Student: What surface does this minibinder cover on its target, a DUF3168 domain-containing protein?

Target: MSAIVDQSGWLQTRIVGLLKAGATAAADRIYCPVPPAAKFPYVSIGDVQVINQRFECLQGAEYFVTVHAWSRERSKLEIRSLGKQITALLDDADISDGEVSVNTCEIDNSQYIDDPDGNTFHAALTFHVLTD

Starting binder: SREKEEARLMFNHLFAQVKQIKSKVLRKEMRDKVLALLYASGQFSPGELMARQLDLLAQIDAIKAAEQ

Structure prediction before any mutation:
Amino acid sequence: MSAIVDQSGWLQTRIVGLLKAGATAAADRIYCPVPPAAKFPYVSIGDVQVINQRFECLQGAEYFVTVHAWSRERSKLEIRSLGKQITALLDDADISDGEVSVNTCEIDNSQYIDDPDGNTFHAALTFHVLTD
Amino acid sequence: SREKEEARLMFNHLFAQVKQIKSKVLRKEMRDKVLALLYASGQFSPGELMARQLDLLAQIDAIKAAEQ
Repeated sequence: MSAIVDQSGWLQTRIVGLLKAGATAAADRIYCPVPPAAKFPYVSIGDVQVINQRFECLQGAEYFVTVHAWSRERSKLEIRSLGKQITALLDDADISDGEVSVNTCEIDNSQYIDDPDGNTFHAALTFHVLTD
Repeated sequence: SREKEEARLMFNHLFAQVKQIKSKVLRKEMRDKVLALLYASGQFSPGELMARQLDLLAQIDAIKAAEQ
């Protein structure tokens, strides 16, 4: 059985770095995992799904990674702005570095979710990443 | 095989060329076409795949030339 190619740890670290450098409304509050009593707004890096298909003509893998944003500002303007900031930084971005070459990084799905308590707003932004 | 490696190098080249397209709309359209060919690549002989890869490259080159 062939070894599984898995760059998910690199991907999580890379996304954290890009989001911190992007100076979003979440500032440096980009977590994996979320600490106790995290201050709002913040971002967390969610599940990474690795699809190691071993294409005949590709050595890398496909990844789906969800970036979660959380806001408690009274209006939904902050969560919408934060979602737009994250999308602008990662969608259609060249996220390659000296360690991993990335062919594509693009947003696959965006969901904005109202917390039932009426106080917390959530964006779940899923990115599709194809490595070389 | 030699043919699989050639296809891989051409796909990597295509993705790199797509990144150079300035128009976001056209960049996404071409990226989607390259991805679709990649996902369908097992359906083609090596010659058929190369012909389709070269056709996409020509389309990307034409877009880039028009953006000059």

Tutor: It covers strands bearing the target's Asn103, Thr104 and Leu130, and a loop running from Phe55 to Gln59. Acidic target residues dot the site: Glu56, Glu62, Asp92, Asp94, Glu106 and Asp132. The binder meets it with its first two helices. Every structure and outcome here is computed, with none measured. Each variant makes swaps in the template, the best binder so far.

Student: What happens with p.Phe11Asn and p.Arg31Lys?

Tutor: The variant ranks worse. On helix 1, Asn11 touches target Cys57, as the phenylalanine does. On helix 2, Arg31 forms salt bridges with target Asp92 and Glu106, whereas lysine lets go of Glu106. Arginine's broader charged tip may span these acids better, though either swap could be responsible.

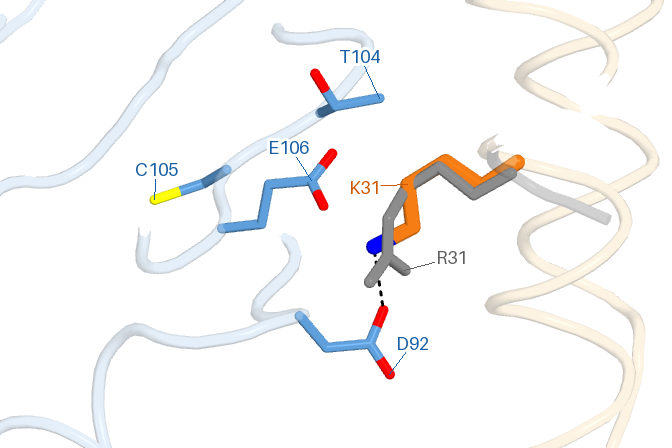
The p.Arg31Lys swap, old side chain gray and new orange, with target Asp92, Thr104 and Glu106 in blue. The close-ups each come from a single predicted structure, whose polar contacts are dashed; the description keeps to bonds found in a majority of the models.

Student: And p.Lys19Tyr with p.Arg31Val?

Tutor: A large predicted loss. Lys19, on helix 1, pairs with target Asp94 and hydrogen-bonds to the backbone of target Val102. Both swaps remove positive charges facing acids, a plausible cause, but the variant cannot be placed reliably, so its contacts are unknown.

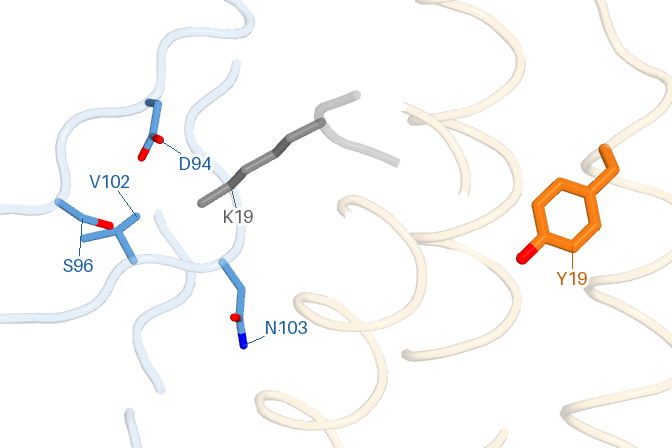
The p.Lys19Tyr swap laid onto the template's pose, near target Asp94 and Val102.

Student: How about p.Lys19Phe with p.Tyr39Ile?

Tutor: That ranks far worse. Tyr39, on helix 2, lies against target Phe55 and hydrogen-bonds to target Glu62. Neither replacement side chain can make the original's polar bonds, although without a dependable pose that explanation is only an inference.

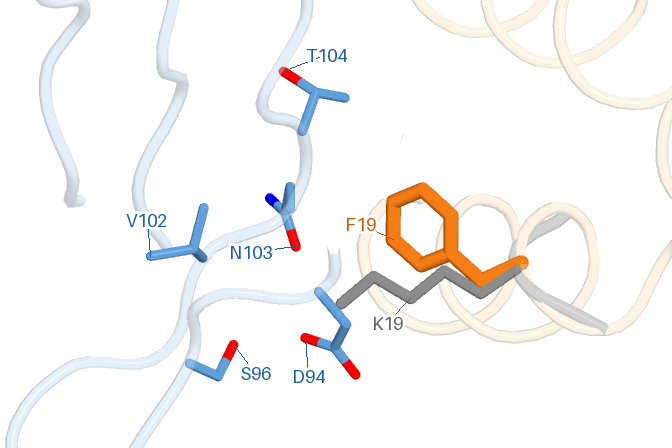
The p.Lys19Phe swap laid onto the template's pose, near target Asp94 and Val102.

Student: What does p.Tyr39Arg do?

Tutor: It is predicted to destabilize the complex greatly. Arginine still touches target Phe55 and replaces the hydrogen bond to Glu62 with a salt bridge. That sounds favorable, but a flexible charged chain may be a poor substitute for a flat ring beside phenylalanine.

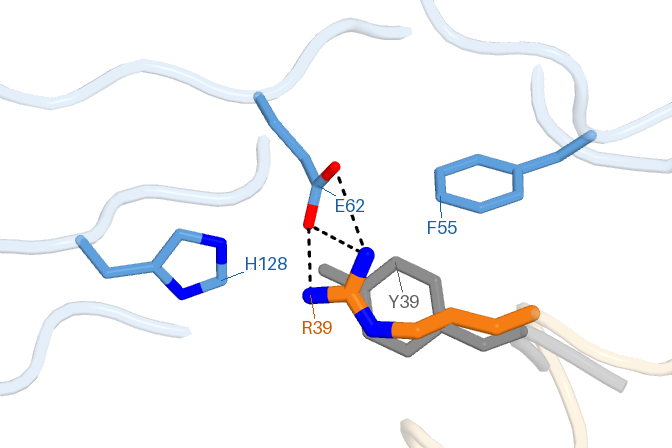
The p.Tyr39Arg swap with target Phe55, Glu62 and His128.

Student: What about p.Arg27Lys?

Tutor: It ranks worse. Either side chain reaches from helix 2 to form a salt bridge with target Asp92, so local contacts don't explain it. Among several shifts elsewhere, binder Lys19 loses its bridge to target Asp94, which may contribute.

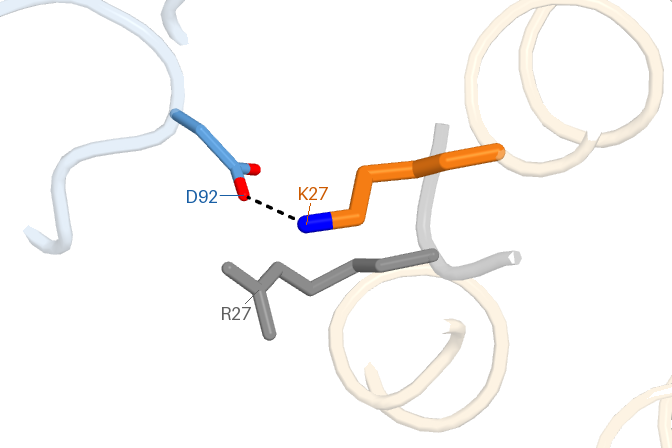
The p.Arg27Lys swap beside target Asp92.

Student: How does p.Lys28Met fare?

Tutor: The predicted loss is large. Lys28, on helix 2, forms a salt bridge with target Glu106, while methionine rests against target Asp92. A nonpolar chain beside an acid probably offers little in exchange for a charge pair. Binder Asn12 also loses its hydrogen bond to target Asn103.

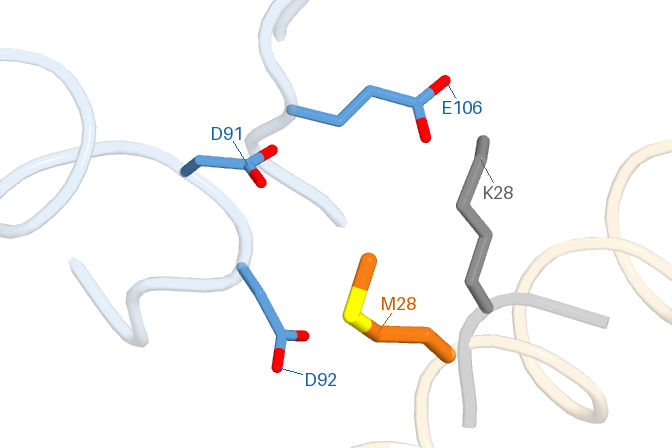
The p.Lys28Met swap with target Asp91, Asp92 and Glu106.

Student: And p.Leu38Ile?

Tutor: It is predicted to destabilize the complex. Leu38, on helix 2, only grazes target Cys57, Leu58 and Leu130. Isoleucine sits more closely against target Phe55 and Leu58, but binder Lys19 and Arg31 lose close packing with target Asp94 and Glu106, respectively. Branching near the backbone may shift how the helix sits.

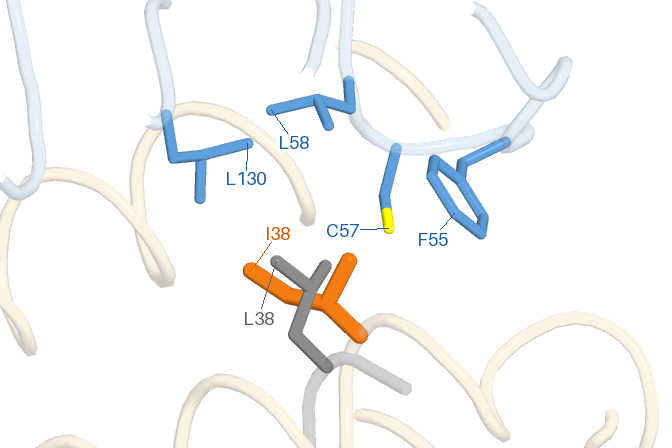
The p.Leu38Ile swap with target Phe55, Leu58 and Leu130.

Student: What comes of p.Arg8Leu with p.Leu38Ala?

Tutor: A predicted loss. On helix 1, Leu8 keeps arginine's contacts with target Cys57, Leu58 and Gln59, but cannot form its salt bridge to Asp132. Binder Ala38 touches target Phe55, and binder Lys4 leaves target Glu56. The missing charge or the smaller side chain at 38 could account for it.

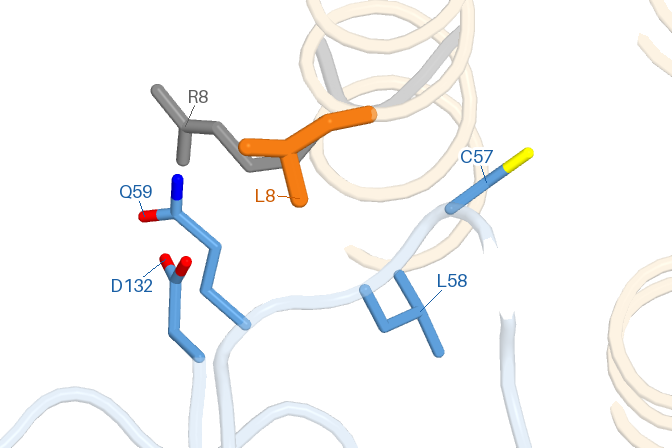
The p.Arg8Leu swap with target Cys57, Leu58, Gln59 and Asp132.

Student: And p.Lys28Tyr with p.Leu38Met?

Tutor: This variant ranks far worse. Its position on the target is uncertain, so new contacts can't be described. Tyrosine lacks the charge that pairs with target Glu106, which fits the result for p.Lys28Met, but the swap at 38 may share the blame.

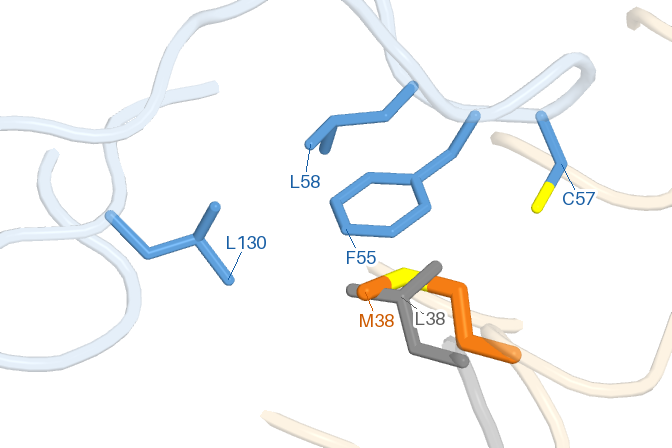
The p.Leu38Met swap with target Phe55, Leu58 and Leu130.

Student: What about p.Phe15Thr with p.Lys19Glu?

Tutor: Together they are predicted to destabilize the complex severely. Phe15, on helix 1, covers target Asn103, Thr104 and Leu130. Threonine is much smaller, and glutamate would bring a negative charge toward target Asp94. Both are plausible costs, though no trustworthy pose confirms either.

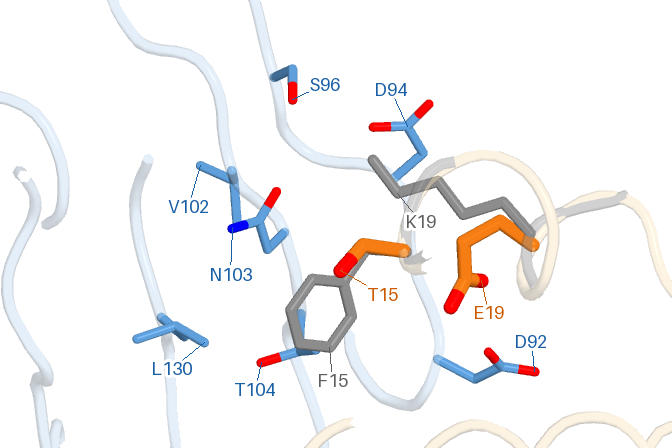
The p.Phe15Thr and p.Lys19Glu swaps laid onto the template's pose, near target Asp94, Asn103, Thr104 and Leu130.

Student: What does p.Ala7Phe do?

Tutor: The ranking is essentially unchanged, and the template stays. Ala7, on helix 1, just brushes target Cys57. Phenylalanine makes fuller contact, and binder Leu35 meets target Thor104, yet the added contact brings no evident benefit.

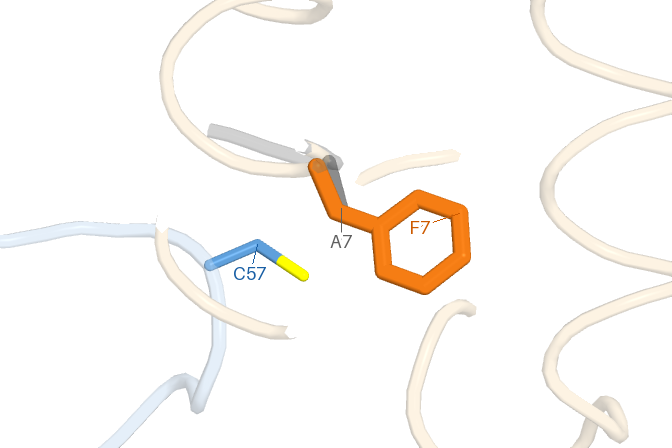
The p.Ala7Phe swap beside target Cys57.

Student: How about p.Lys4Ile with p.Asn12Arg?

Tutor: A predicted gain, and this variant becomes the template. Both sit on helix 1. Ile4 touches target Glu56, as lysine does. Arg12 trades asparagine's hydrogen bonds to target Asn103 and Asp132 for a salt bridge with Asp132, while binder Arg8 gives up its own bridge to that acid. Position 12 may be better placed for the pairing, but neither swap is tested alone.

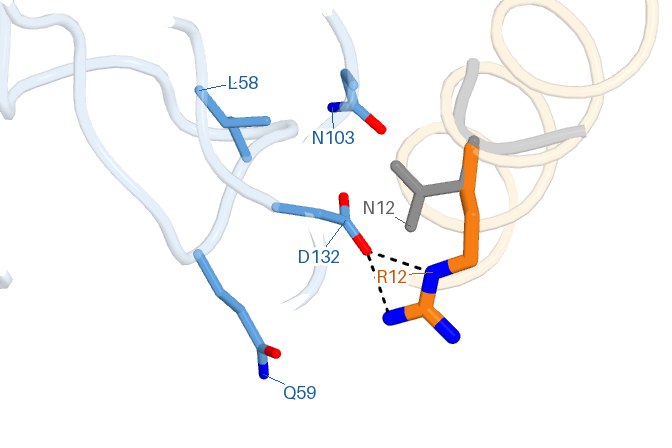
The p.Asn12Arg swap with target Asn103 and Asp132.

Student: And p.Glu6Arg with p.Arg12Val?

Tutor: They rank worse than the new template. Position 6, on helix 1, has no lasting target contact with either residue. Val12 touches target Asp132 but cannot pair with its charge, and binder Arg8 resumes that role. This fits a preference for the bridge from position 12, without excluding an effect from position 6.

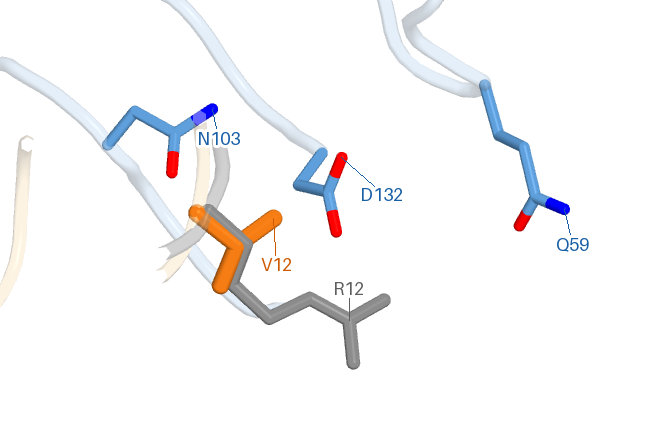
The p.Arg12Val swap with target Gln59, Asn103 and Asp132.

Student: What happens with p.Ser41Arg?

Tutor: The result is a predicted loss. Ser41, on helix 2, scarcely reaches target Cys57. Arginine leans on it and adds a salt bridge to target Glu56, while binder Ala7 loses its contact with Cys57. The contacts don't readily explain the loss.

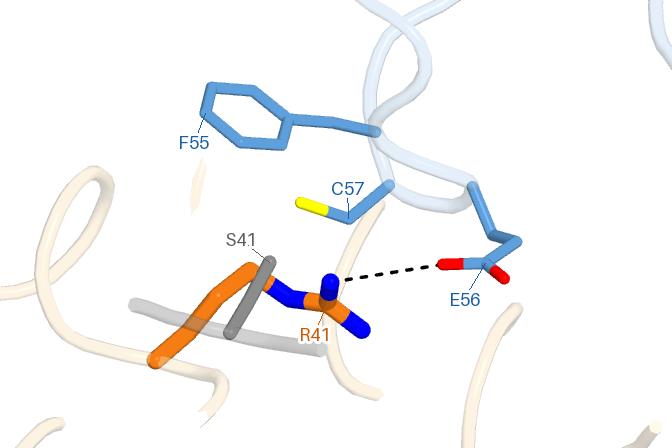
The p.Ser41Arg swap with target Phe55, Glu56 and Cys57.

Student: How does p.Phe15Leu fare?

Tutor: It ranks far worse. Leucine still touches target Asn103 but no longer Thr104 or Leu130. Binder Lys19 also loses its hydrogen bond to target Val102, and binder Leu38 its contact with target Phe55. The broad ring seems to seat the binder across the strands in a way leucine cannot.

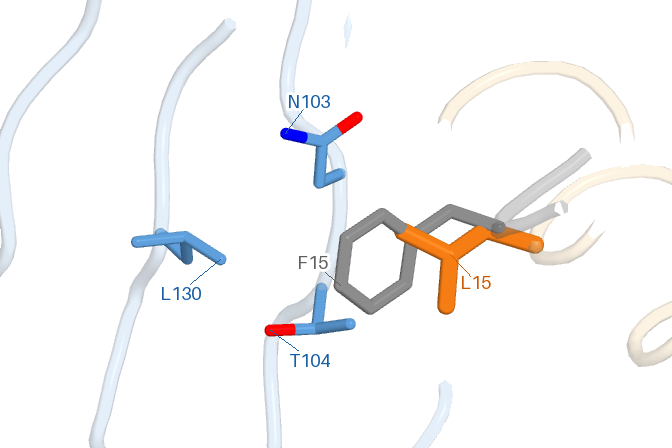
The p.Phe15Leu swap with target Asn103, Thr104 and Leu130.

Student: And p.Phe11Leu?

Tutor: It is predicted to stabilize the complex and joins the template. Leucine keeps the contact with target Cys57 and adds target Leu58. Elsewhere, binder Arg8 hydrogen-bonds to the backbone of target Glu56, binder Leu38 meets target Leu130, and Leu49 on helix 3 reaches target Cys57. A smaller side chain that remains hydrophobic may let this loop nestle closer.

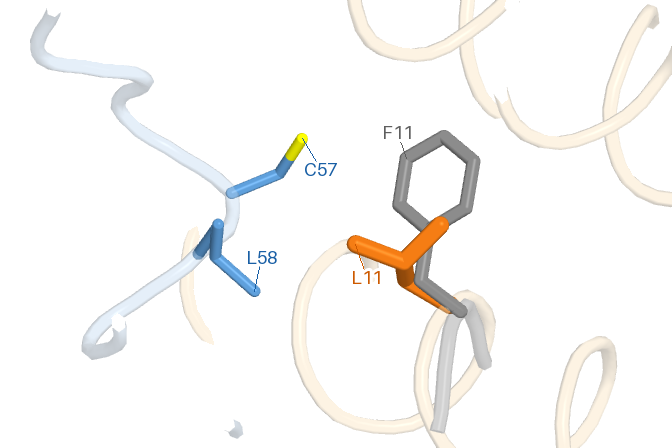
The p.Phe11Leu swap with target Cys57 and Leu58.

Student: What about p.Lys19Leu with p.Asp32Arg?

Tutor: The pair ranks worse. Leu19 gives up the bonds to target Asp94 and Val102 and only skims Asp92. On helix 2, Arg32 turns a like-charge encounter with target Glu106 into a salt bridge, but binder Lys28 loses its own. The acid apparently just changes partners, leaving little to offset the bonds lost at 19.

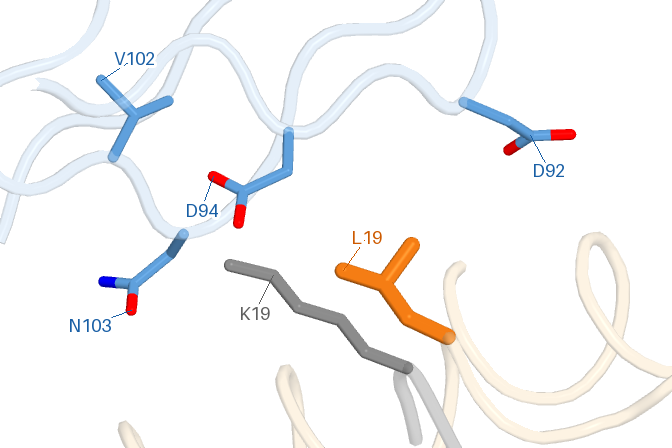
The p.Lys19Leu swap with target Asp92, Asp94 and Val102.

Student: Which design ranks best overall?

Tutor: The one carrying p.Lys4Ile, p.Phe11Leu and p.Asn12Arg. It ranks far better than the start, and its interface is predicted with confidence.

Final binder: SREIEEARLMLRHLFAQVKQIKSKVLRKEMRDKVLALLYASGQFSPGELMARQLDLLAQIDAIKAAEQ

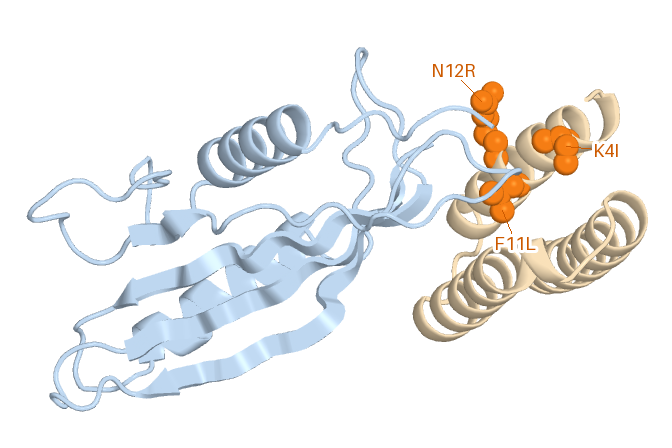
The whole final complex, target pale blue and binder pale orange, with side chains that differ from the start as orange spheres.

Student: What does this target want from a binder?

Tutor: The predictions favor aromatic and aliphatic contacts combined with positive charges facing the target's acids. Single swaps support the binder's Phe15 ring over target Thor104 and Leu130, its Tyr39 ring and hydroxyl by target Phe55 and Glu62, and its leucines at 11 and 38 against the loop around target Leu58.

Among the charges, single swaps support binder Lys28 facing target Glu106, and arginine over lysine at 27 facing target Asp92. Paired swaps suggest, less firmly, binder Arg12 for target Asp132, binder Lys19 for target Asp94, and binder Arg31 between target Asp92 and Glu106.

The predictions argue against shrinking the binder's side chain at 15, replacing its ring at 39, or removing positive charge at 19 or 28. They also caution against adding a salt bridge for its own sake: arginine at 39 or 41 makes one, and each variant still ranks worse.